The target was Cupin.

Target sequence: MKIKKFNDAEQYEAPNHQNCHSVRLAGFEEYGPENFWVGHSQFLPGGGAGPDTSPLEKVYVISRGSLTIRVDGEEKIAHEGDTVFIPGNKEREIRNETNDTVMMLVVMPYPPSSK

Starting minibinder sequence: DDDEEDEEEEADIEDRGKGPNGPARKAVARASRRLIRRTKRNAKSMNKAERKEAAEALDALIERLEDLGANTPGSRKVINDLQIMVAILYYSPV

Here is the predicted structure of the unmutated complex.
Amino acid sequence: MKIKKFNDAEQYEAPNHQNCHSVRLAGFEEYGPENFWVGHSQFLPGGGAGPDTSPLEKVYVISRGSLTIRVDGEEKIAHEGDTVFIPGNKEREIRNETNDTVMMLVVMPYPPSSK
Amino acid sequence: DDDEEDEEEEADIEDRGKGPNGPARKAVARASRRLIRRTKRNAKSMNKAERKEAAEALDALIERLEDLGANTPGSRKVINDLQIMVAILYYSPV
């Protein structure tokens, strides 16, 4: 069993994102998950990501606030505690349309070349 | 800004430069760190085709390091950093 302190998580910057701060909580390390990795993102008001498409599926877990999500022309709002599944090869756009910071976890498989 | 960190990582790899593949492993590890640093600086300006091309170049370096038997703690960190950059550039982790 390994506990990683939140303040020890390494920052990363995702392309095509705005007003976003992301850290890697788990994965790409010797004593970590073998099949997936976990990021944590904070979005300031007006921040978000996309539109963009990824071949890999992902799951968001909203840990604070409410996030507007658009996939294939469908737009929904996910609230704190909600889980969002984004299928692979679907264009998605996410936006914090509130006046407060949104926080979420992202869980994804490793890229195919990581195996 | 990353030059000091890169020099320290290169020193770690040099300690494992023995064997028939040692010089090649050191050269590929150095090239890998430079490509990661350059890619971090340029990522915001890359379009999707450029991000795919960069990810493919990073993947090629991962394959070369694995083929050269890179298995020290320093070498595994370089491979992990390459893999992280691939995920960030093309697989859109947000």
């Amino acid at each position: 069993m390994k506990i990683k302190k939140f303040n020890d998580a390494e920052q990363y910057e995702a392309p095509n994102h705005q007003n976003c701060h992301s850290v890697r909580l788990a994965g790409f390390e010797e004593y970590g998950p073998e099949n997936f990795w976990v990021g944590h993102s904070q979005f300031l008001p007006g921040g978000g990501a996309g539109p963009d498409t990824s071949p890999l599926e992902k799951v968001y877990v909203i840990s604070r606030g409410s996030l507007t999500i658009r996939v294939d022309g469908e737009e929904k709002i996910a609230h704190e505690g909600d889980t969002v599944f984004i299928p692979g090869n679907k264009e998605r756009e996410i936006r914090n349309e509130t006046n407060d910071t949104v926080m979420m976890l992202v869980v994804m498989p490793y890229p195919p070349s990581s195996k | 800004d990353d030059d000091e960190e890169d020099e320290e990582e290169e020193a770690d790899i040099e300690d494992r430069g023995k064997g028939p593949n040692g010089p090649a492993r050191k050269a590929v590890a150095r090239a890998s760190r430079r490509l990661i640093r350059r890619t971090k600086r340029n990522a915001k300006s890359m379009n999707k085709a450029e991000r795919k091309e960069a990810a493919e170049a990073l993947d090629a370096l991962i394959e070369r390091l694995e083929d050269l038997g890179a298995n020290t703690p320093g070498s595994r960190k370089v491979i992990n950093d390459l893999q992280i950059m691939v995920a960030i550039l093309y697989y859109s982790p947000v």

All structures, and the effect of every change, were predicted by computation rather than measured.

## Variant P93->E

Predicted engagement of the target waned with the binder change P93->E. In the binder's C-terminal loop, proline had rested against target residues Y12, A14 and W37; with glutamate, the binder could not be placed reliably. A flexible, charged side chain was probably a poor substitute for a rigid, nonpolar ring beside these aromatics. The starting sequence remained the working design.

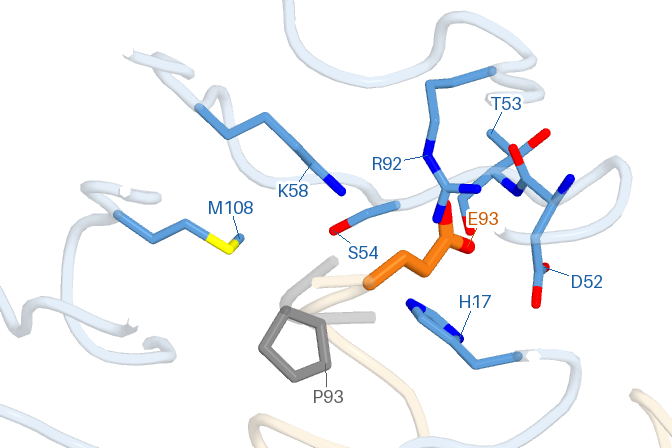
P93->E near target residues H17, D52, K58 and R92, with the old side chain in gray, the new one in orange and the target's residues in blue. Only one of the repeated predictions is pictured each time, with dashes for its possible hydrogen bonds; the text follows the consensus of the predictions, so the two can differ.

## Variant E63->D

When E63->D was modeled, the complex was stabilized. The glutamate, in the binder's third helix, had made no lasting contact with the target, whereas aspartate, one methylene shorter and equally charged, formed a hydrogen bond with target loop residue S114. This variant became the working design.

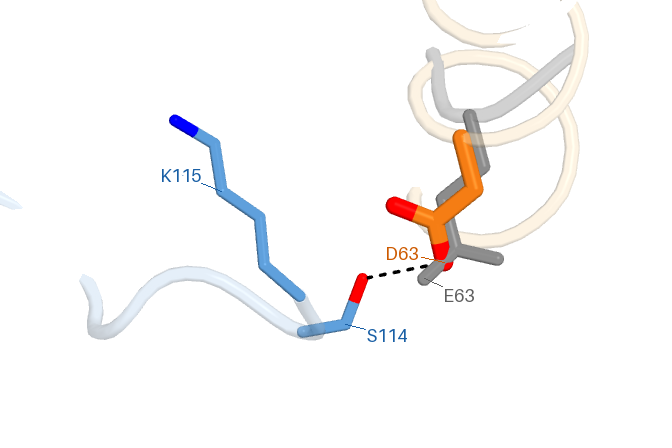
E63->D beside target residues S114 and K115.

## Variant K48->S

As a result of K48->S, predicted affinity decreased. From the third helix, lysine had formed a salt bridge with target D52 and a hydrogen bond to the backbone of target T53. Serine only grazed D52, presumably lacking the reach and charge to do more. Elsewhere, binder A87 gained contact with target W37, and binder V94 lost its backbone hydrogen bond to target K58. Lysine was retained.

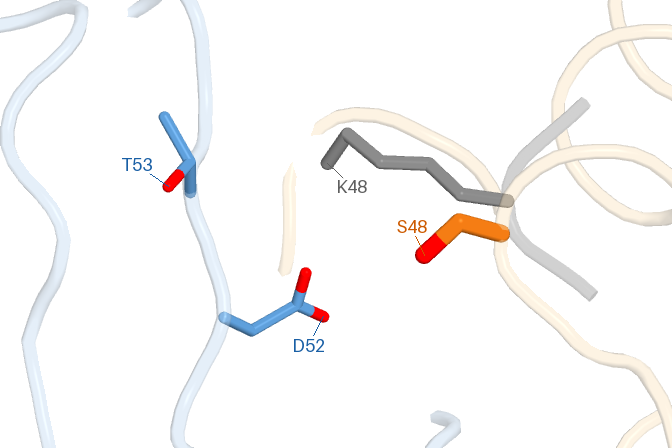
K48->S with target residues D52 and T53.

## Variant K48->Y, R51->M, E66->D

The variant combining K48->Y, R51->M and E66->D showed a loss in predicted affinity. All three changes lay in the third helix. Tyrosine kept the hydrogen bond to target T53 and methionine still leaned on target P15, but both salt bridges to target D52 disappeared, while the previously unengaged position 66 gained one to target K115. Leaving D52 without its cationic partners may have outweighed that gain, although other contacts also shifted and no single change could be blamed. None was kept.

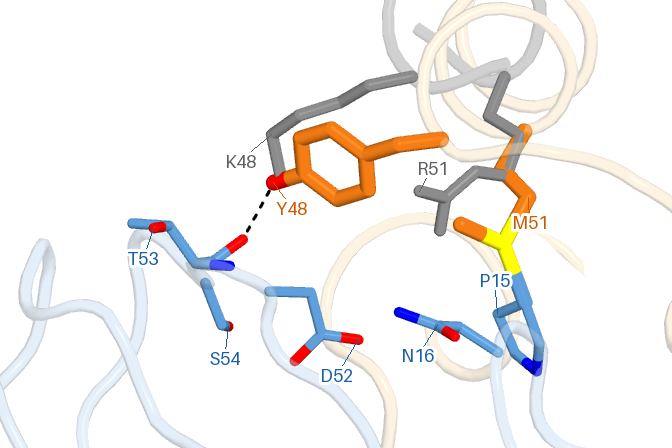
K48->Y and R51->M among target residues P15, N16, D52, T53 and S54.

## Variant L89->V

For L89->V, the computed verdict on binding was favorable. Leucine and the smaller, branched valine each only brushed target P15 from the binder's fourth helix, so the contacts did not explain the improvement. Valine joined D63 in the working design.

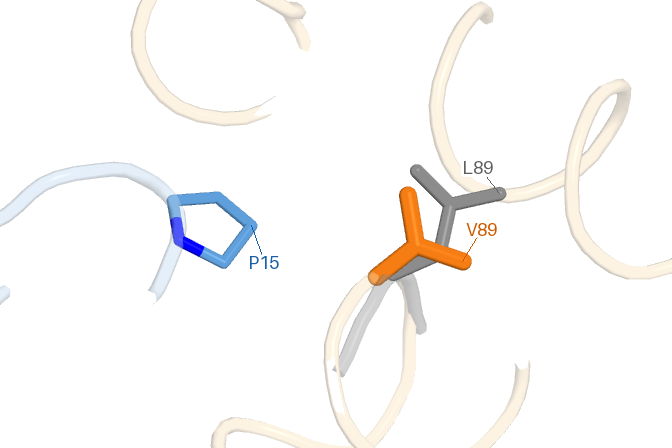
L89->V next to target residue P15.

## Variant D59->E

Modeled engagement of the target by the D59->E variant persisted essentially unchanged. Either acid lay against target S114 from the third helix, suggesting that this contact could accommodate an extra methylene without profiting from it. The working design kept aspartate.

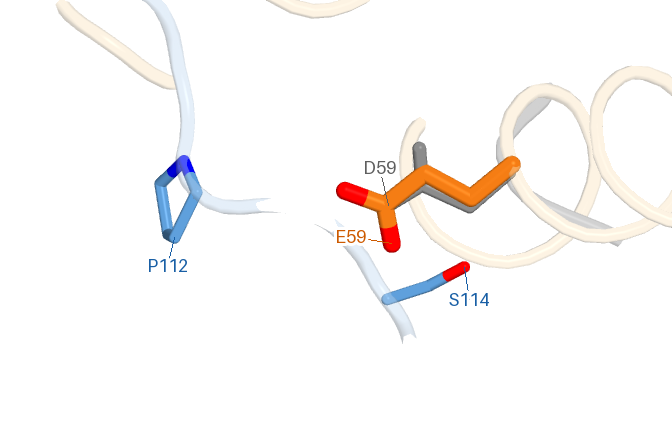
D59->E with target residues P112 and S114.

## Variant I88->V

When I88->V was modeled, the complex was largely unaffected. Valine preserved the packing of this fourth-helix position against target Y12, so the smaller nonpolar side chain apparently sufficed to meet the aromatic ring. The change was not carried forward.

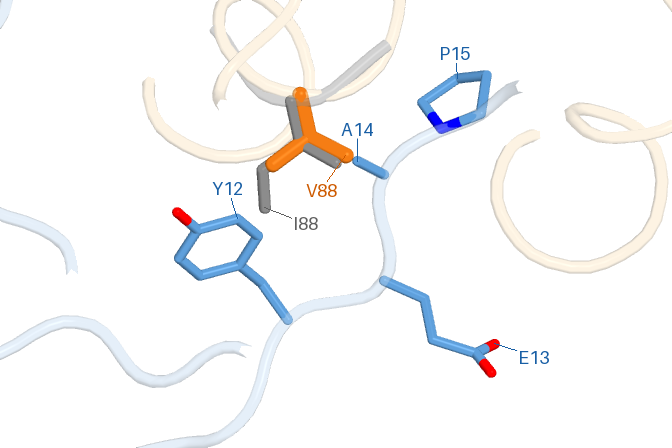
I88->V alongside target residues Y12, E13, A14 and P15.

## Variant V86->E

After V86->E, predicted affinity held at about the same level. Like valine, glutamate lay against target P111 from the fourth helix, perhaps using its methylene groups for the contact while its charge stayed in solvent. Valine remained in place.

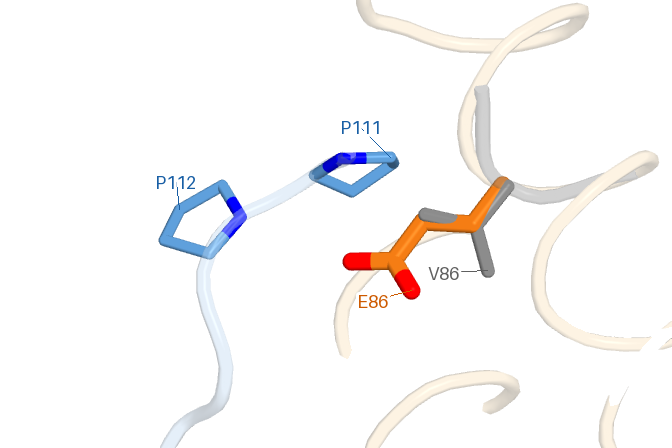
V86->E beside target residues P111 and P112.

## Variant Y91->W

Variant Y91->W, assessed against the target, showed a large loss in predicted affinity. In the binder's terminal loop, tryptophan reproduced tyrosine's backbone hydrogen bond to target S54 and its packing among target P55, L56, P111 and P112.

The differences lay elsewhere: binder D63 and D67 lost their contacts with target K115, and binder V86 left target P111, while binder I88 and V94 reached target A14 and H17, respectively. The bulkier ring may have shifted the binder's seating, though these contacts did not clearly account for so large a loss. Tyrosine was retained.

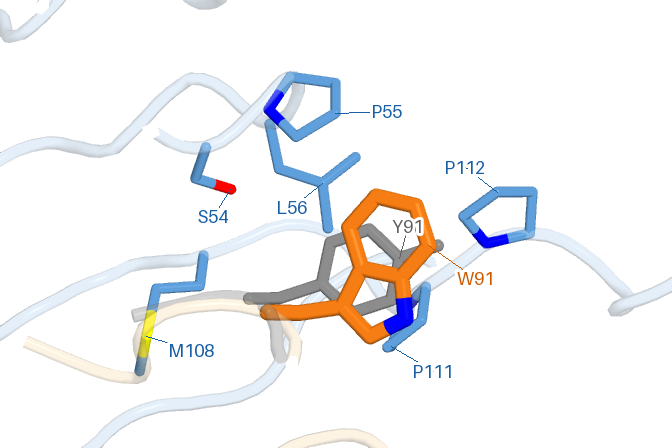
Y91->W among target residues S54, P55, L56, P111 and P112.

## Variant D63->T

For D63->T, the predicted effect on binding was roughly neutral. Threonine gave up aspartate's hydrogen bond to target S114 and its packing against target K115, and the salt bridge between binder D67 and K115 also disappeared. These contacts thus seemed dispensable, and the earlier gain at position 63 may have owed more to removing glutamate than to adding a hydrogen bond. Aspartate stayed in the working design.

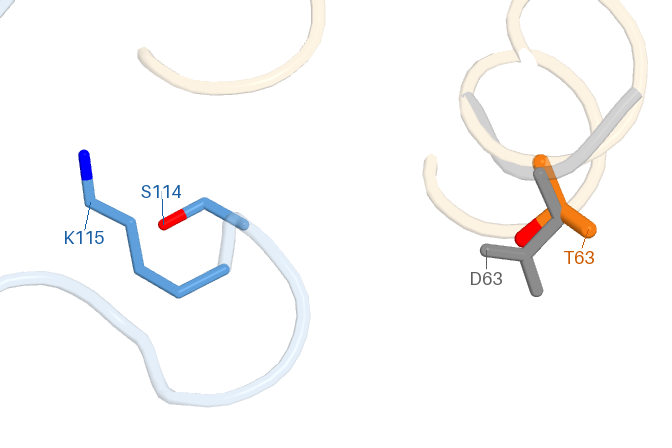
D63->T with target residues S114 and K115.

## Variant Y91->R

Predicted engagement of the target by the Y91->R variant waned sharply. Tyrosine had nestled among target P55, L56, P111 and P112, but arginine yielded no dependable binding arrangement. That nonpolar patch probably disfavored a charge and, given the tryptophan result, appeared sensitive to shape as well. The change was discarded.

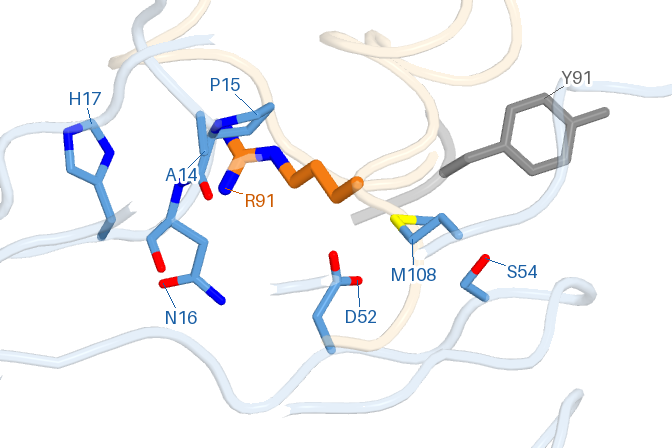
Y91->R, superimposed on the working design's pose, near target residues P15, H17, D52, S54 and M108.

## Variant R16->A, R51->Q, I88->M

When R16->A, R51->Q and I88->M were modeled together, the complex was stabilized. Position 16, in the binder's first helix, had no persistent target contact before or after. Glutamine at 51 surrendered the salt bridge to target D52 and only skimmed target P15. Methionine at 88 kept the contact with target Y12 and also reached target W37.

A flexible, sulfur-containing side chain suits aromatic surfaces, which offered one plausible explanation, but the three contributions were not separated. All three changes entered the working design.

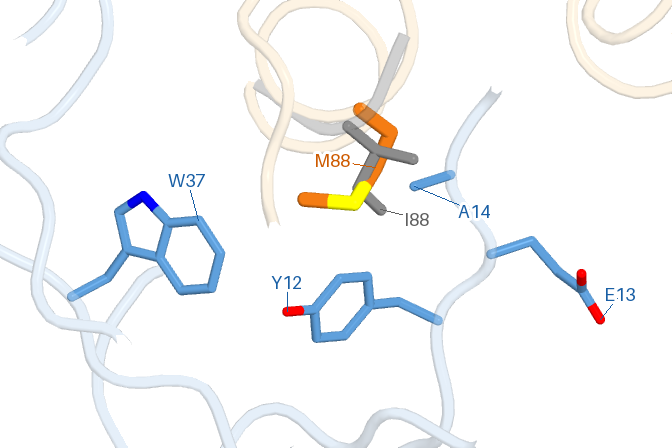
I88->M with target residues Y12, E13, A14 and W37.

## Variant N80->R, I84->E, S92->G

As a result of N80->R, I84->E and S92->G, computed affinity decreased greatly. On the fourth helix, R80 lost asparagine's hydrogen bond to the backbone of target F28 but formed a salt bridge with target E30, and E84 added one with target R24. In the loop, glycine lost serine's hydrogen bonds to target D52 and K58, and binder P93 and V94 lost backbone hydrogen bonds to target Y12 and Y60, respectively.

A loosened loop or a charge pressed against target F28 could have cost more than the new salt bridges returned. The working design was left as it was.

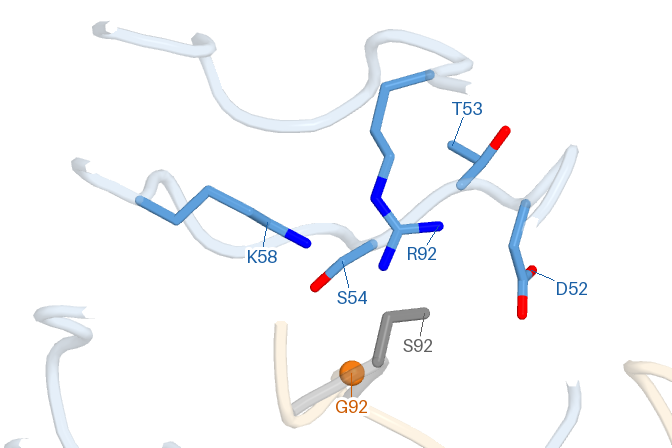
S92->G among target residues D52, T53, S54, K58 and R92.

## Variant Q51->F, V89->I, V94->A

The variant carrying Q51->F, V89->I and V94->A showed a steep loss in predicted affinity. Binder F51 and I89 both made fuller contact with target P15. At the binder's terminus, however, alanine lost valine's packing against target F43 and A49, and its backbone hydrogen bonds moved from target K58, Y60 and R92 to target H17 and S41.

Other contacts rearranged too, including loss of the salt bridge between binder R76 and target E30. Alanine may have been too small to anchor the terminus, although it was not tested alone. None of the changes was adopted.

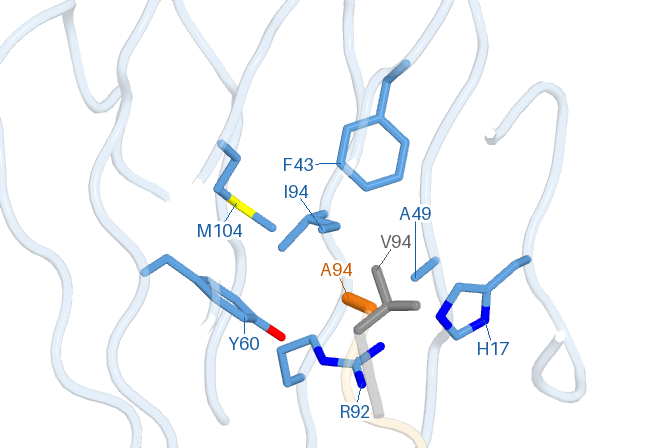
V94->A surrounded by target residues H17, F43, A49, Y60 and R92.

## Variant M88->L, Y91->L, S92->Y

For M88->L, Y91->L and S92->Y together, the computed verdict on binding was strongly unfavorable. The original residues had engaged target Y12 and W37, the proline-rich patch, and target D52 and K58, respectively; the variant could not be positioned with confidence. Removing the ring at 91 or crowding the loop at 92 might have been responsible, but the cause remained unresolved. The variant was set aside.

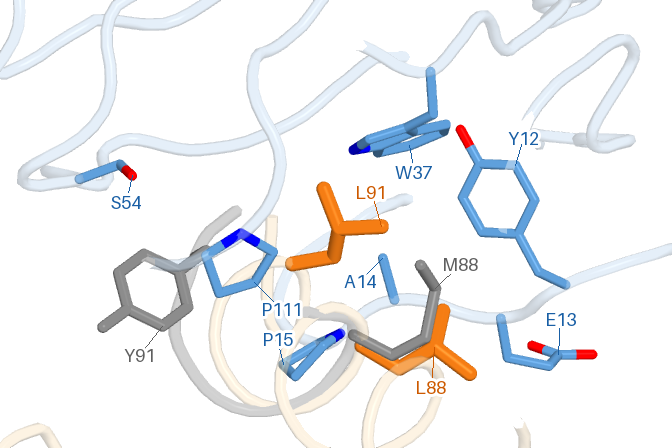
Y91->L and M88->L, superimposed on the working design's pose, with target residues Y12, P15, W37, S54 and P111.

## Variant T72->D, N80->R, M88->I

With T72->D, N80->R and M88->I, predicted engagement of the target persisted almost unchanged. Binder loop position 72 made no stable target contact in either form. R80 again exchanged the hydrogen bond to target F28 for a salt bridge with target E30, while I88 kept target Y12 but lost W37, which binder A87 now touched.

Unless the changes offset one another, this suggested that methionine at 88 was not essential, and that the earlier large loss involving R80 arose mainly from its accompanying changes. The working design was retained.

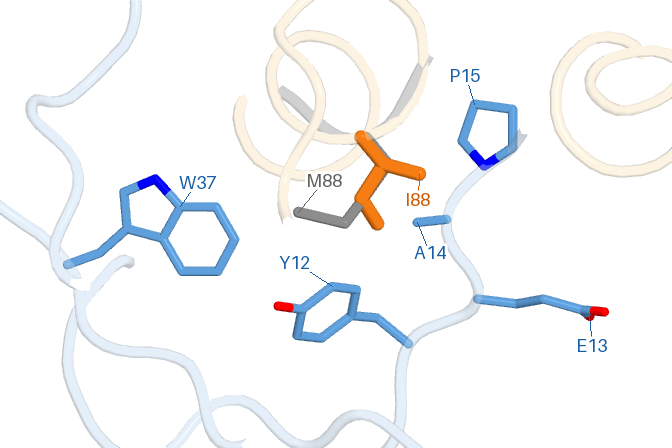
M88->I beside target residues Y12, A14, P15 and W37.

## The resulting design and the target's preferences

The best design carried R16->A, R51->Q, E63->D, I88->M and L89->V. It was predicted to bind far better than the starting sequence, and its interface was modeled with confidence.

Final sequence: DDDEEDEEEEADIEDAGKGPNGPARKAVARASRRLIRRTKRNAKSMNKAEQKEAAEALDALIDRLEDLGANTPGSRKVINDLQIMVAMVYYSPV

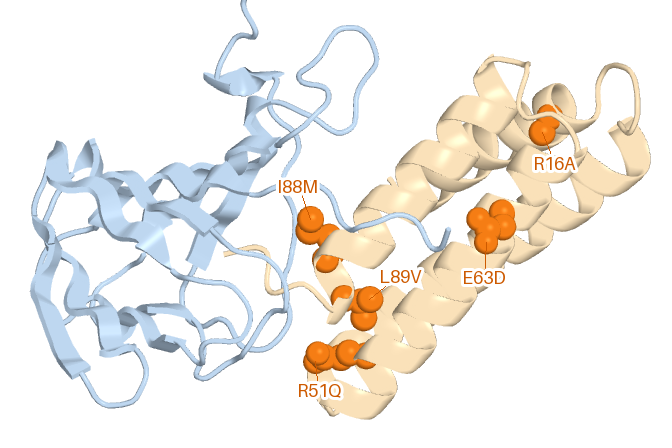
The whole final complex, with the target in pale blue, the binder in pale orange and the side chains that differ from the start as orange spheres.

Above all, the predictions favored an intact terminal loop on the binder: tyrosine at 91 against target P55, L56, P111 and P112; serine at 92 hydrogen-bonded to target D52 and K58; proline at 93 against target Y12, A14 and W37; and valine at 94 against target F43 and A49, with its backbone bonded to target K58, Y60 and R92. The evidence was most direct for binder positions 91 and 93, which were changed singly.

On the binder's helices, the predictions favored lysine at 48 to pair with target D52, a nonpolar side chain at 88 to meet target Y12, valine over leucine at 89, and a short side chain such as aspartate or threonine at 63. Binder N80, Q83, I84 and A87 covered target F28, while positions 59 and 86 tolerated glutamate.

The changes to avoid, by these predictions, were a charge or a larger ring at binder position 91, an acid at 93, loss of the lysine at 48, and combinations that disturbed the terminal loop, even when they added salt bridges or packing elsewhere.